How does an antibody hold on to a surface where charged and greasy side chains sit close together? Charges are costly to pull out of water unless they find partners, while hydrocarbon needs a snug cover. That was the problem posed by a patch of helix and loop on the plasmid maintenance system killer protein from Azospirillum.

Here is the target: MAILSFADNRLEHLYRTEECPDIGADLRARILLALDRLNVVSHLQELKLPRSLRLSKDHREPNRFRIHVKDATWISFVWQHPDCLEVRLE

And here is the starting antibody Fv: VH: EVQLVQSGAEVKKPGESLNISCKASGYTYANQKFAWVRQLPGKGLEWMGIIYLGNSETRYSPSFQGQVTISADKSISTAYLQWRSLKASDSAVYYCARLGRGIGAAILWGRGTLVTVSS VL: QSVLTQPPSVSGAPGQRVTISCAGSSSNIGASNDVYWYQQLPGTAPKLLIYGNNKRRSGVPDRFSGSKSGTSASLAITGLQAEDEADYYCQSEPPSLMDPGVFGTGTKVTVL

Co-folded model of the target and the binder:
């Protein structure tokens, strides 16, 4: 029940240091909230709520799912129970 | 932006008690870790201890165990550093810092609280 | 040995390269613990420059670089500038993230 890896170096930098000058403060905070949730969930179905996350599967890639953050911004990840791998911004 | 706001400078006498604070403005999350760091006049940085804000679990560096009390109030995102009986040798700048997620580095620092203990 | 030893001072002229060593042991840097670097400008709080041995924070110029080899780490500053005059501290990541880290002894960089 943790994020084991990122596929996006800029996203990992934001996660580790809370810094990303190219992203406005509101969106940064929402991305961090979403990542914090990914880091603590034990089962994929926990991400079905709140419904605003709009959990969906990326059929182009095995076990890749995505959740909505804000506007056009999504976070996708590979689910390897109970962990998240290859986390990136979409 | 997230900031760490520390309580103001203190002028105290030996034997007095003291409680200084560090409040995080903005976002709070369950595994948020704070640290207290001492800097004696003209000296380097010394890691005093860390606290997990959400459950108040605390770890002290060995030389500070039993010397101070680190505590937190998660409802107001605030960490505390407390002395029961100050000594002149406690005169220093005390920084609070927030550690990064899944790393042991201090990514955000308060401005420091100057504590002066003299007769 | 939990102490990370740094030279007390290094100096260089503007444009030169300086290197700050951080000597650890087999129990910290040699045990693959990550190394971090902090800058403390005079009269200010420290700030993190380098994390994960060699990863720069946003806004840190690429003339700052970190490296690690064996039981030691190093911070290099190329193209030295007047604003680089500060104290620099290394830190090793503790074996458990539940435990406090250890700071190095500190190095004053003087720009001549």
């Amino acid at each position: 029940m943790a994020i084991l890896s990122f596929a996006d170096n800029r996203l990992e930098h934001l996660y580790r240091t809370e810094e990303c000058p190219d992203i406005g403060a509101d969106l940064r905070a929402r991305i961090l909230l979403a990542l914090d949730r990914l880091n603590v969930v034990s089962h994929l179905q926990e991400l079905k709520l709140p419904r605003s996350l709009r959990l969906s599967k990326d059929h182009r890639e095995p076990n890749r799912f995505r959740i909505h953050v804000k506007d056009a911004t999504w976070i996708s990840f590979v689910w390897q129970h109970p962990d998240c791998l290859e986390v990136r911004l979409e | 932006e997230v900031q760490l706001v520390q309580s103001g400078a203190e002028v105290k006498k030996p034997g007095e008690s003291l409680n200084i604070s560090c409040k995080a403005s903005g976002y709070t999350y369950a595994n948020q870790k704070f640290a207290w760091v001492r800097q004696l006049p003209g000296k380097g940085l010394e890691w005093m201890g860390i606290i997990y804000l959400g459950n108040s679990e605390t770890r002290y560096s060995p030389s500070f165990q039993g010397q101070v009390t680190i505590s937190a109030d998660k409802s107001i995102s605030t960490a505390y550093l407390q002395w029961r009986s100050l000594k002149a040798s406690d005169s220093a700048v005390y920084y609070c810092a927030r550690l990064g997620r899944g790393i042991g580095a201090a990514i955000l620092w308060g401005r420091g609280t100057l504590v002066t203990v003299s007769s | 040995q939990s102490v990370l030893t740094q030279p007390p001072s290094v100096s260089g002229a503007p444009g030169q390269r300086v290197t700050i060593s951080c000597a650890g042991s087999s129990s910290n840097i040699g045990a693959s613990n990550d190394v971090y670097w902090y800058q403390q400008l005079p009269g200010t709080a420290p700030k993190l420059l380098i994390y994960g041995n060699n990863k720069r924070r946003s806004g840190v110029p690429d003339r700052f670089s970190g490296s690690k080899s064996g039981t030691s780490a190093s911070l290099a500053i190329t193209g030295l500038q007047a604003e680089d005059e500060a104290d620099y501290y290394c830190q090793s990541e503790p074996p458990s993230l539940m435990d406090p880290g250890v700071f190095g002894t500190g190095t004053k960089v003087t720009v001549l």

Every structure and every effect on binding came from prediction, with nothing measured at the bench. I'll mark the antibody's heavy and light chains with H: and L:, numbered sequentially along each, and leave target residues unprefixed. A script chose the substitutions, building each candidate on the best design so far.

We began with H:I107Y, in CDR-H3, and predicted affinity was far lower than at the start. The isoleucine had rested against the target's Thr17 and Glu18; with tyrosine, the antibody could not be placed reliably. A large aromatic ring probably did not fit that space, and the isoleucine stayed.

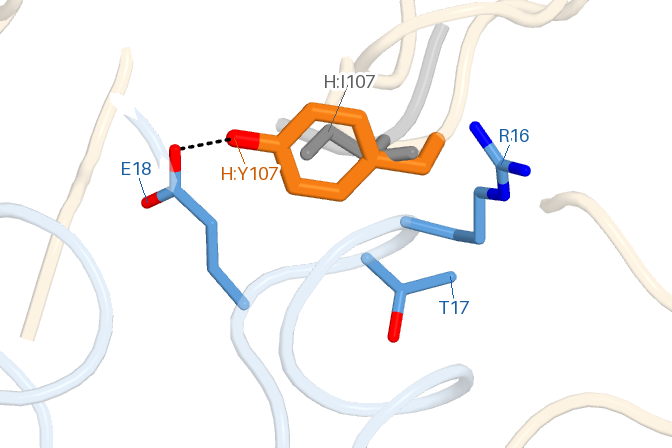
H:I107Y is shown with the old side chain in gray, the new in orange, and target Arg16, Thr17 and Glu18 in blue. Throughout, dashed lines are the polar contacts of just the one model drawn; some don't hold up in repeat predictions, and the text doesn't count them.

The next candidate paired H:N31Y with L:S58K, and it scored below the starting design. H:Asn31, in CDR-H1, had only grazed Val40. L:Ser58, in CDR-L2, had hydrogen-bonded to His13 and, through its backbone, to Glu19, while lying against Glu19 and Pro21. No dependable pose emerged. Lysine may have disturbed that compact polar arrangement, but either substitution could have been responsible, and both were dropped.

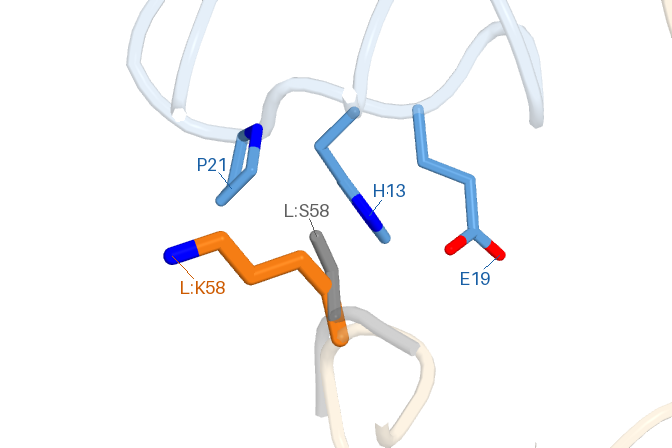
L:S58K is shown beside His13, Glu19 and Pro21.

With H:N31S and H:R101V together, computed binding went down. H:Asn31 was peripheral, but H:Arg101, in CDR-H3, had formed salt bridges to Glu18 and Asp36, leaned on Tyr15 and made a backbone hydrogen bond to Arg16. Valine has neither the reach nor the charge for those bridges, making it the likelier cause, although the pair was not separated and the pose was uncertain.

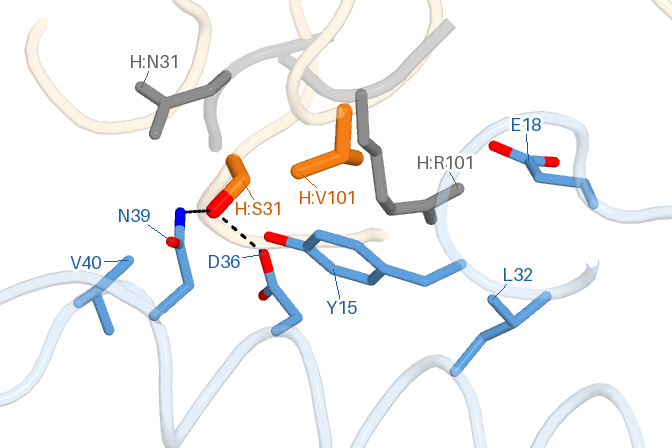
H:R101V and H:N31S appear with Tyr15, Glu18, Asp36 and Val40.

Then came L:R57Y, and the modelled interaction got much weaker. This CDR-L2 arginine had paired with Glu19 and hydrogen-bonded to the backbone of Thr17. Neutral tyrosine cannot form that salt bridge, which may be why no convincing pose was found.

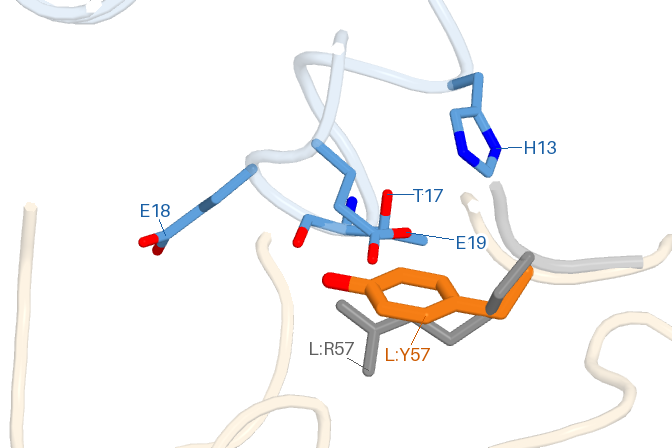
L:R57Y is laid onto the earlier pose, near Thr17 and Glu19.

L:I29L left predicted affinity about the same. Neither isomer made steady contact with the target from this CDR-L1 position, and the starting sequence remained the best design so far.

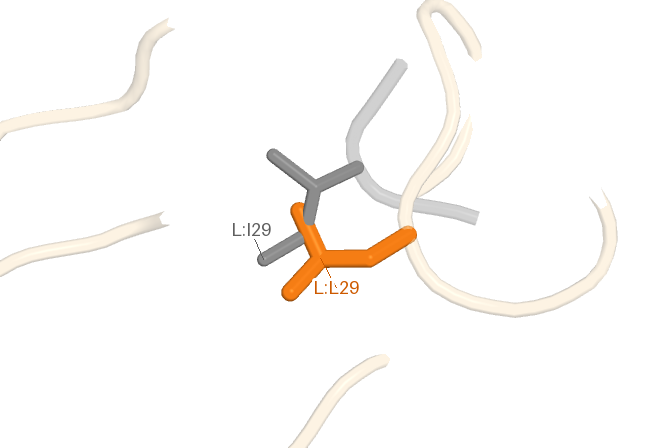
L:I29L is shown with no target residue close enough to draw.

The candidate combining H:G100A and L:S58D scored above the start. In CDR-H3, alanine brushed Arg16 just as glycine had. L:Asp58 kept the serine's contacts with His13, Glu19 and Pro21, but put a negative charge near Glu19, and H:Ile107 lost its packing against Thr17. Those contacts do not explain the gain. Alanine may have steadied the loop, or aspartate may have accepted a better hydrogen bond from His13. Both were carried forward, with the credit unresolved.

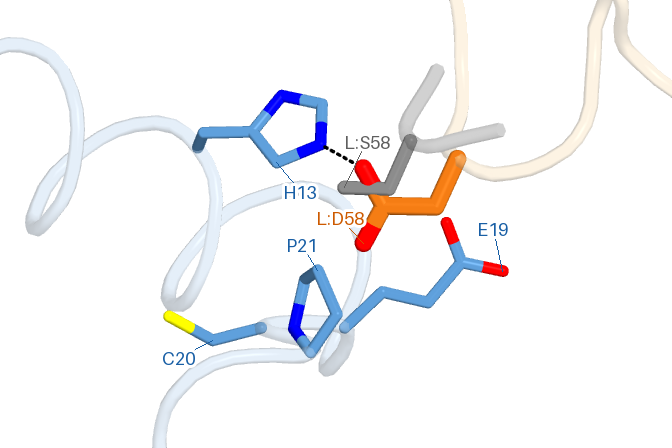
L:S58D appears with His13, Glu19, Cys20 and Pro21.

On that background, H:Y27R left computed binding essentially level. The CDR-H1 tyrosine had lain against Leu33 and hydrogen-bonded to Asp36, whereas arginine settled against the target's Ala29. Meanwhile H:Tyr29 moved from Asp36 to Leu33, H:Arg101 picked up Leu32, and H:Ile107 regained Thr17. Gains and losses seemed to cancel, and the substitution was not kept.

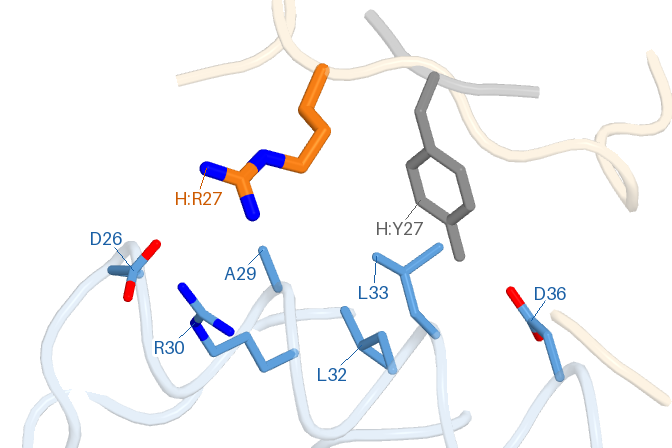
H:Y27R is shown near target Ala29, Leu32, Leu33 and Asp36.

Next were H:Y29H and H:I107T, and predicted affinity was lower. Histidine in CDR-H1 still rested on Asp36, as tyrosine had. Threonine gave up the isoleucine's packing against Glu18 and only skimmed Arg16 and Thr17, though H:Arg101 gained contact with Leu32. The smaller, more polar threonine plausibly covered too little surface, but histidine may have contributed too. Neither was retained.

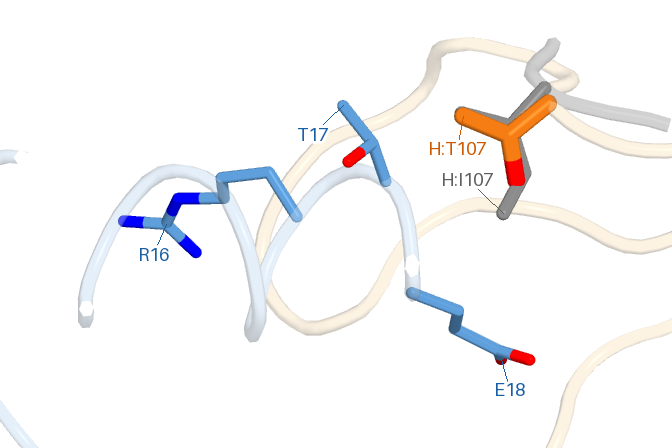
H:I107T appears beside Arg16, Thr17 and Glu18.

With H:Y52N, in CDR-H2, the modelled interaction got stronger. Neither tyrosine nor asparagine touched the target steadily, so the effect was presumably indirect. Elsewhere, L:Lys55 gained a salt bridge to Glu12, and H:Ile107 shifted from Glu18 to Thr17. Removing the ring may have let the antibody sit a little differently. This became the best design so far.

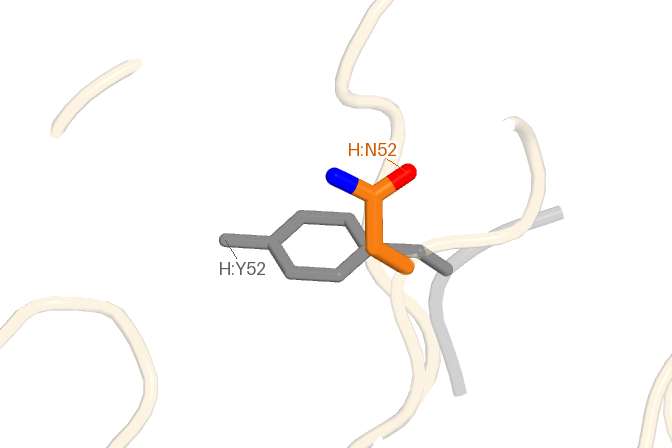
H:Y52N is shown with no target residue within drawing range.

The following candidate, H:Y29R, scored below it. Arginine lay against Asp36 as tyrosine had, without forming a salt bridge there. H:Glu1 paired with Arg28, as it had at the start, while H:Arg101 added packing against Leu32 and H:Ile107 against Glu18, so the contacts do not account for the decline. Perhaps the tyrosine ring helped shape CDR-H1; it stayed in place.

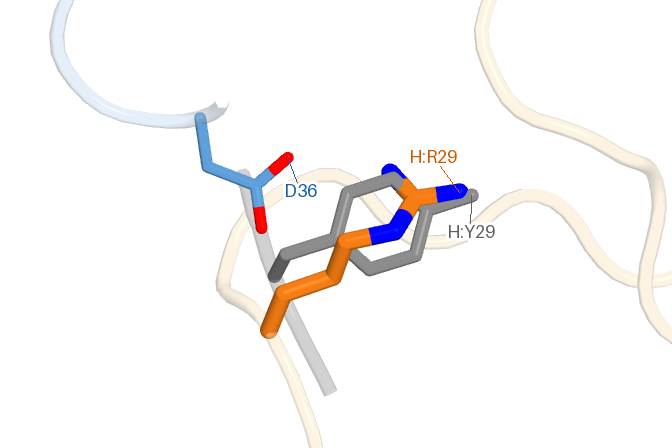
H:Y29R is shown next to Asp36.

H:K33R made no appreciable difference to computed binding. The exchange preserved a positive charge in CDR-H1, where neither residue had a steady target partner, and lysine was retained.

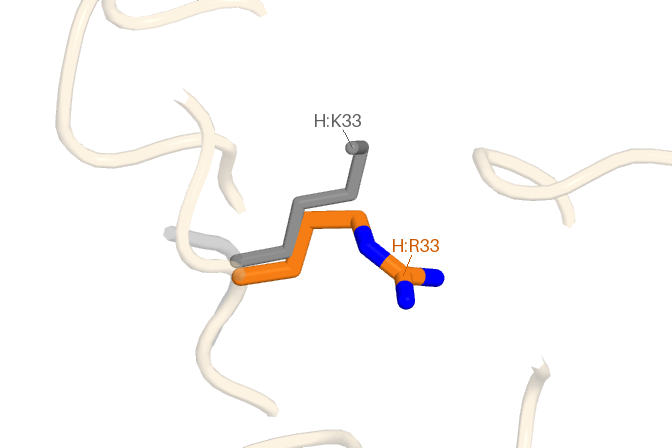
H:K33R appears with no target residue near enough to draw.

When H:R101S was combined with L:Y51L, predicted affinity was far lower. Serine could not span Glu18 and Asp36 as arginine had. In the light-chain framework, L:Tyr51 had covered His13, Arg16 and Thr17 and made a hydrogen bond to His13, which a leucine side chain cannot supply. The pose became unreliable, possibly through either loss or both, and the pair was discarded.

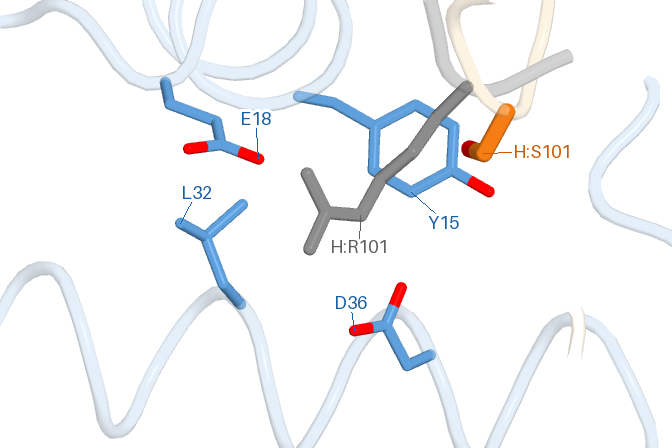
H:R101S is laid onto the earlier pose, among Tyr15, Glu18, Leu32 and Asp36.

H:Y27R then came up again, now with H:Asn52 present, and computed binding went up. This time arginine preserved the tyrosine's packing against Leu33 and replaced its hydrogen bond to Asp36 with a salt bridge. A hydrocarbon stem with a charged tip plausibly suited a leucine beside an acid. Only H:Y52N distinguished the backgrounds of the two attempts, suggesting that a residue outside the interface influenced where arginine could reach. The substitution was carried forward.

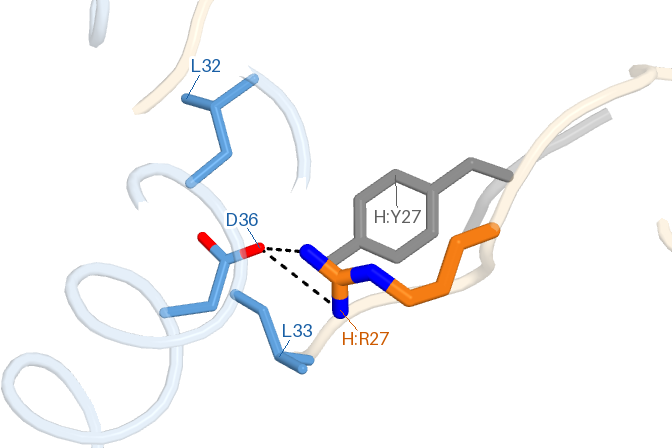
H:Y27R appears with Leu32, Leu33 and Asp36.

A candidate carrying H:R101L and H:I107Q scored far below that design. Leucine removed the charge that had engaged Glu18 and Asp36, while glutamine put a polar amide where isoleucine had met Thr17. Either could have been costly, and there was no trustworthy pose to help tell them apart. Both were dropped.

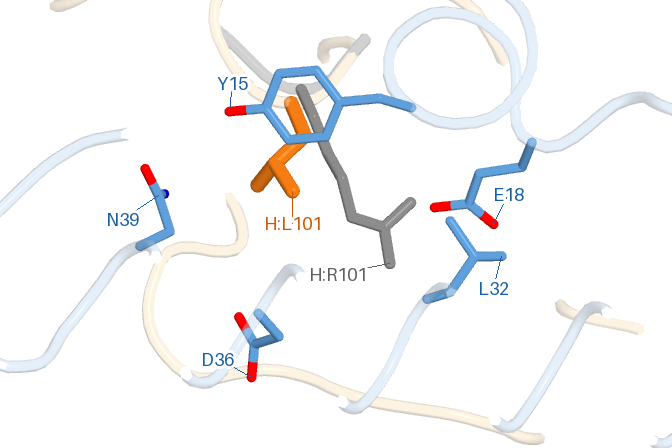
H:R101L is shown among Tyr15, Glu18, Leu32, Asp36 and Asn39.

H:K33R was tried on the newer background, and the modelled interaction held about steady. Once more, neither side chain engaged the target consistently, and lysine stayed.

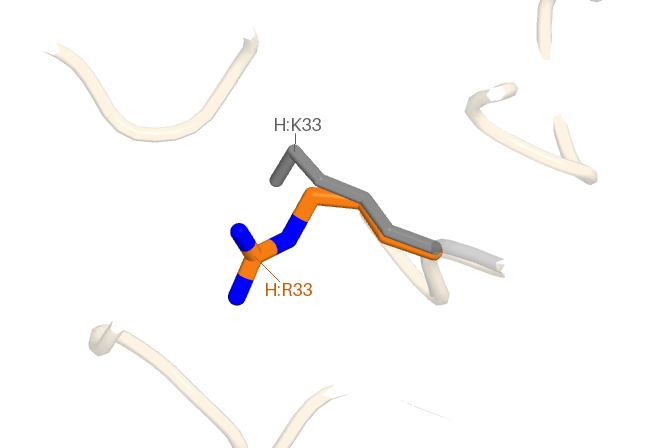
H:K33R is shown without target residues, none being close enough.

With H:L99A, predicted affinity was roughly unchanged. Despite sitting in CDR-H3, neither leucine nor alanine made lasting target contact, so the extra bulk apparently mattered little. The substitution was not adopted.

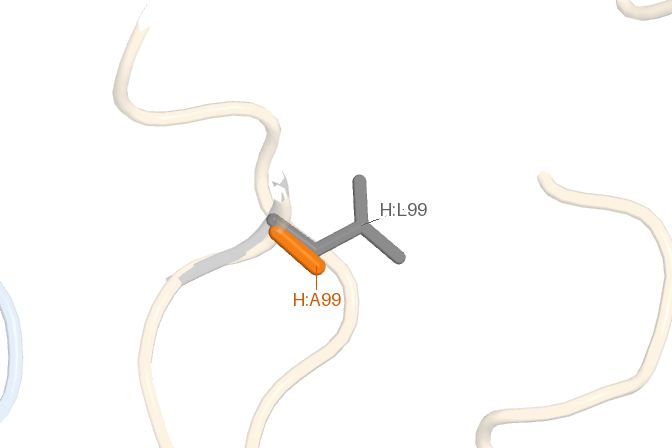
H:L99A appears with no target residue in drawing range.

With H:G102W, computed binding went down sharply. This CDR-H3 glycine had only just reached Arg16, and the tryptophan variant found no settled placement. The indole may have been too large, or the loop may have needed a backbone shape that glycine adopts easily. Glycine stayed.

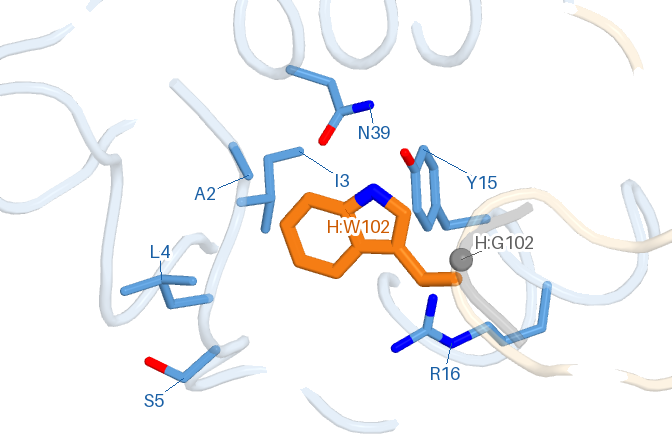
H:G102W is laid onto the earlier pose, near Tyr15, Arg16 and Asn39.

The best design overall therefore carried H:Y27R, H:Y52N, H:G100A and L:S58D. Its predicted affinity was far higher than that of the start, although its interface was modelled with only moderate confidence.

Here is its sequence: VH: EVQLVQSGAEVKKPGESLNISCKASGRTYANQKFAWVRQLPGKGLEWMGIINLGNSETRYSPSFQGQVTISADKSISTAYLQWRSLKASDSAVYYCARLARGIGAAILWGRGTLVTVSS VL: QSVLTQPPSVSGAPGQRVTISCAGSSSNIGASNDVYWYQQLPGTAPKLLIYGNNKRRDGVPDRFSGSKSGTSASLAITGLQAEDEADYYCQSEPPSLMDPGVFGTGTKVTVL

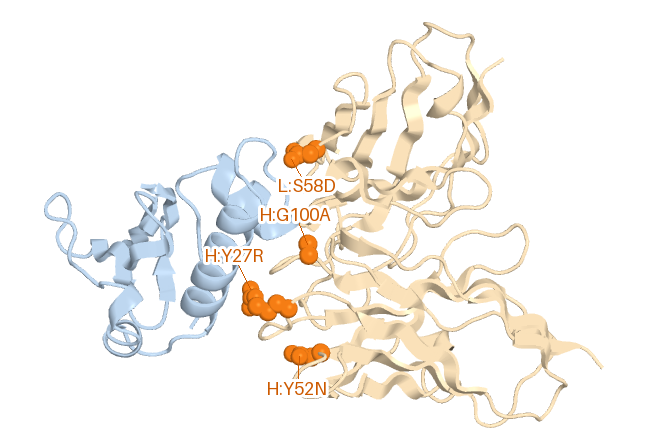
The final complex shows the target in pale blue, the binder in pale orange and the substituted side chains as orange spheres.

So what did this target want? The predictions favored long, positive side chains aimed at its acids: H:Arg101 between Glu18 and Asp36, H:Arg98 at Glu18, L:Arg57 at Glu19 and, once H:Asn52 was present, H:Arg27 across Leu33 to Asp36. Around those charges they favored fitted packing, with L:Tyr51 against His13, Arg16 and Thr17, H:Tyr29 against Asp36, H:Ile103 against Arg16 and a medium-sized hydrophobic residue, H:Ile107, against Thr17. H:Arg98 and H:Ile103 were never varied, so their roles rested on modelled contacts alone. Small H:Ala100 and L:Asp58, a short hydrogen-bonding partner for His13, were favored as a pair.

As for what to avoid, predicted affinity fell in every candidate that replaced H:Arg101, L:Arg57, L:Tyr51, H:Tyr29 or H:Ile107, though several of those carried a second substitution. It also fell with tryptophan in place of H:Gly102. And the predictions did not favor adding positive charge merely because an acid was nearby: a new arginine helped only when it was placed to make the salt bridge.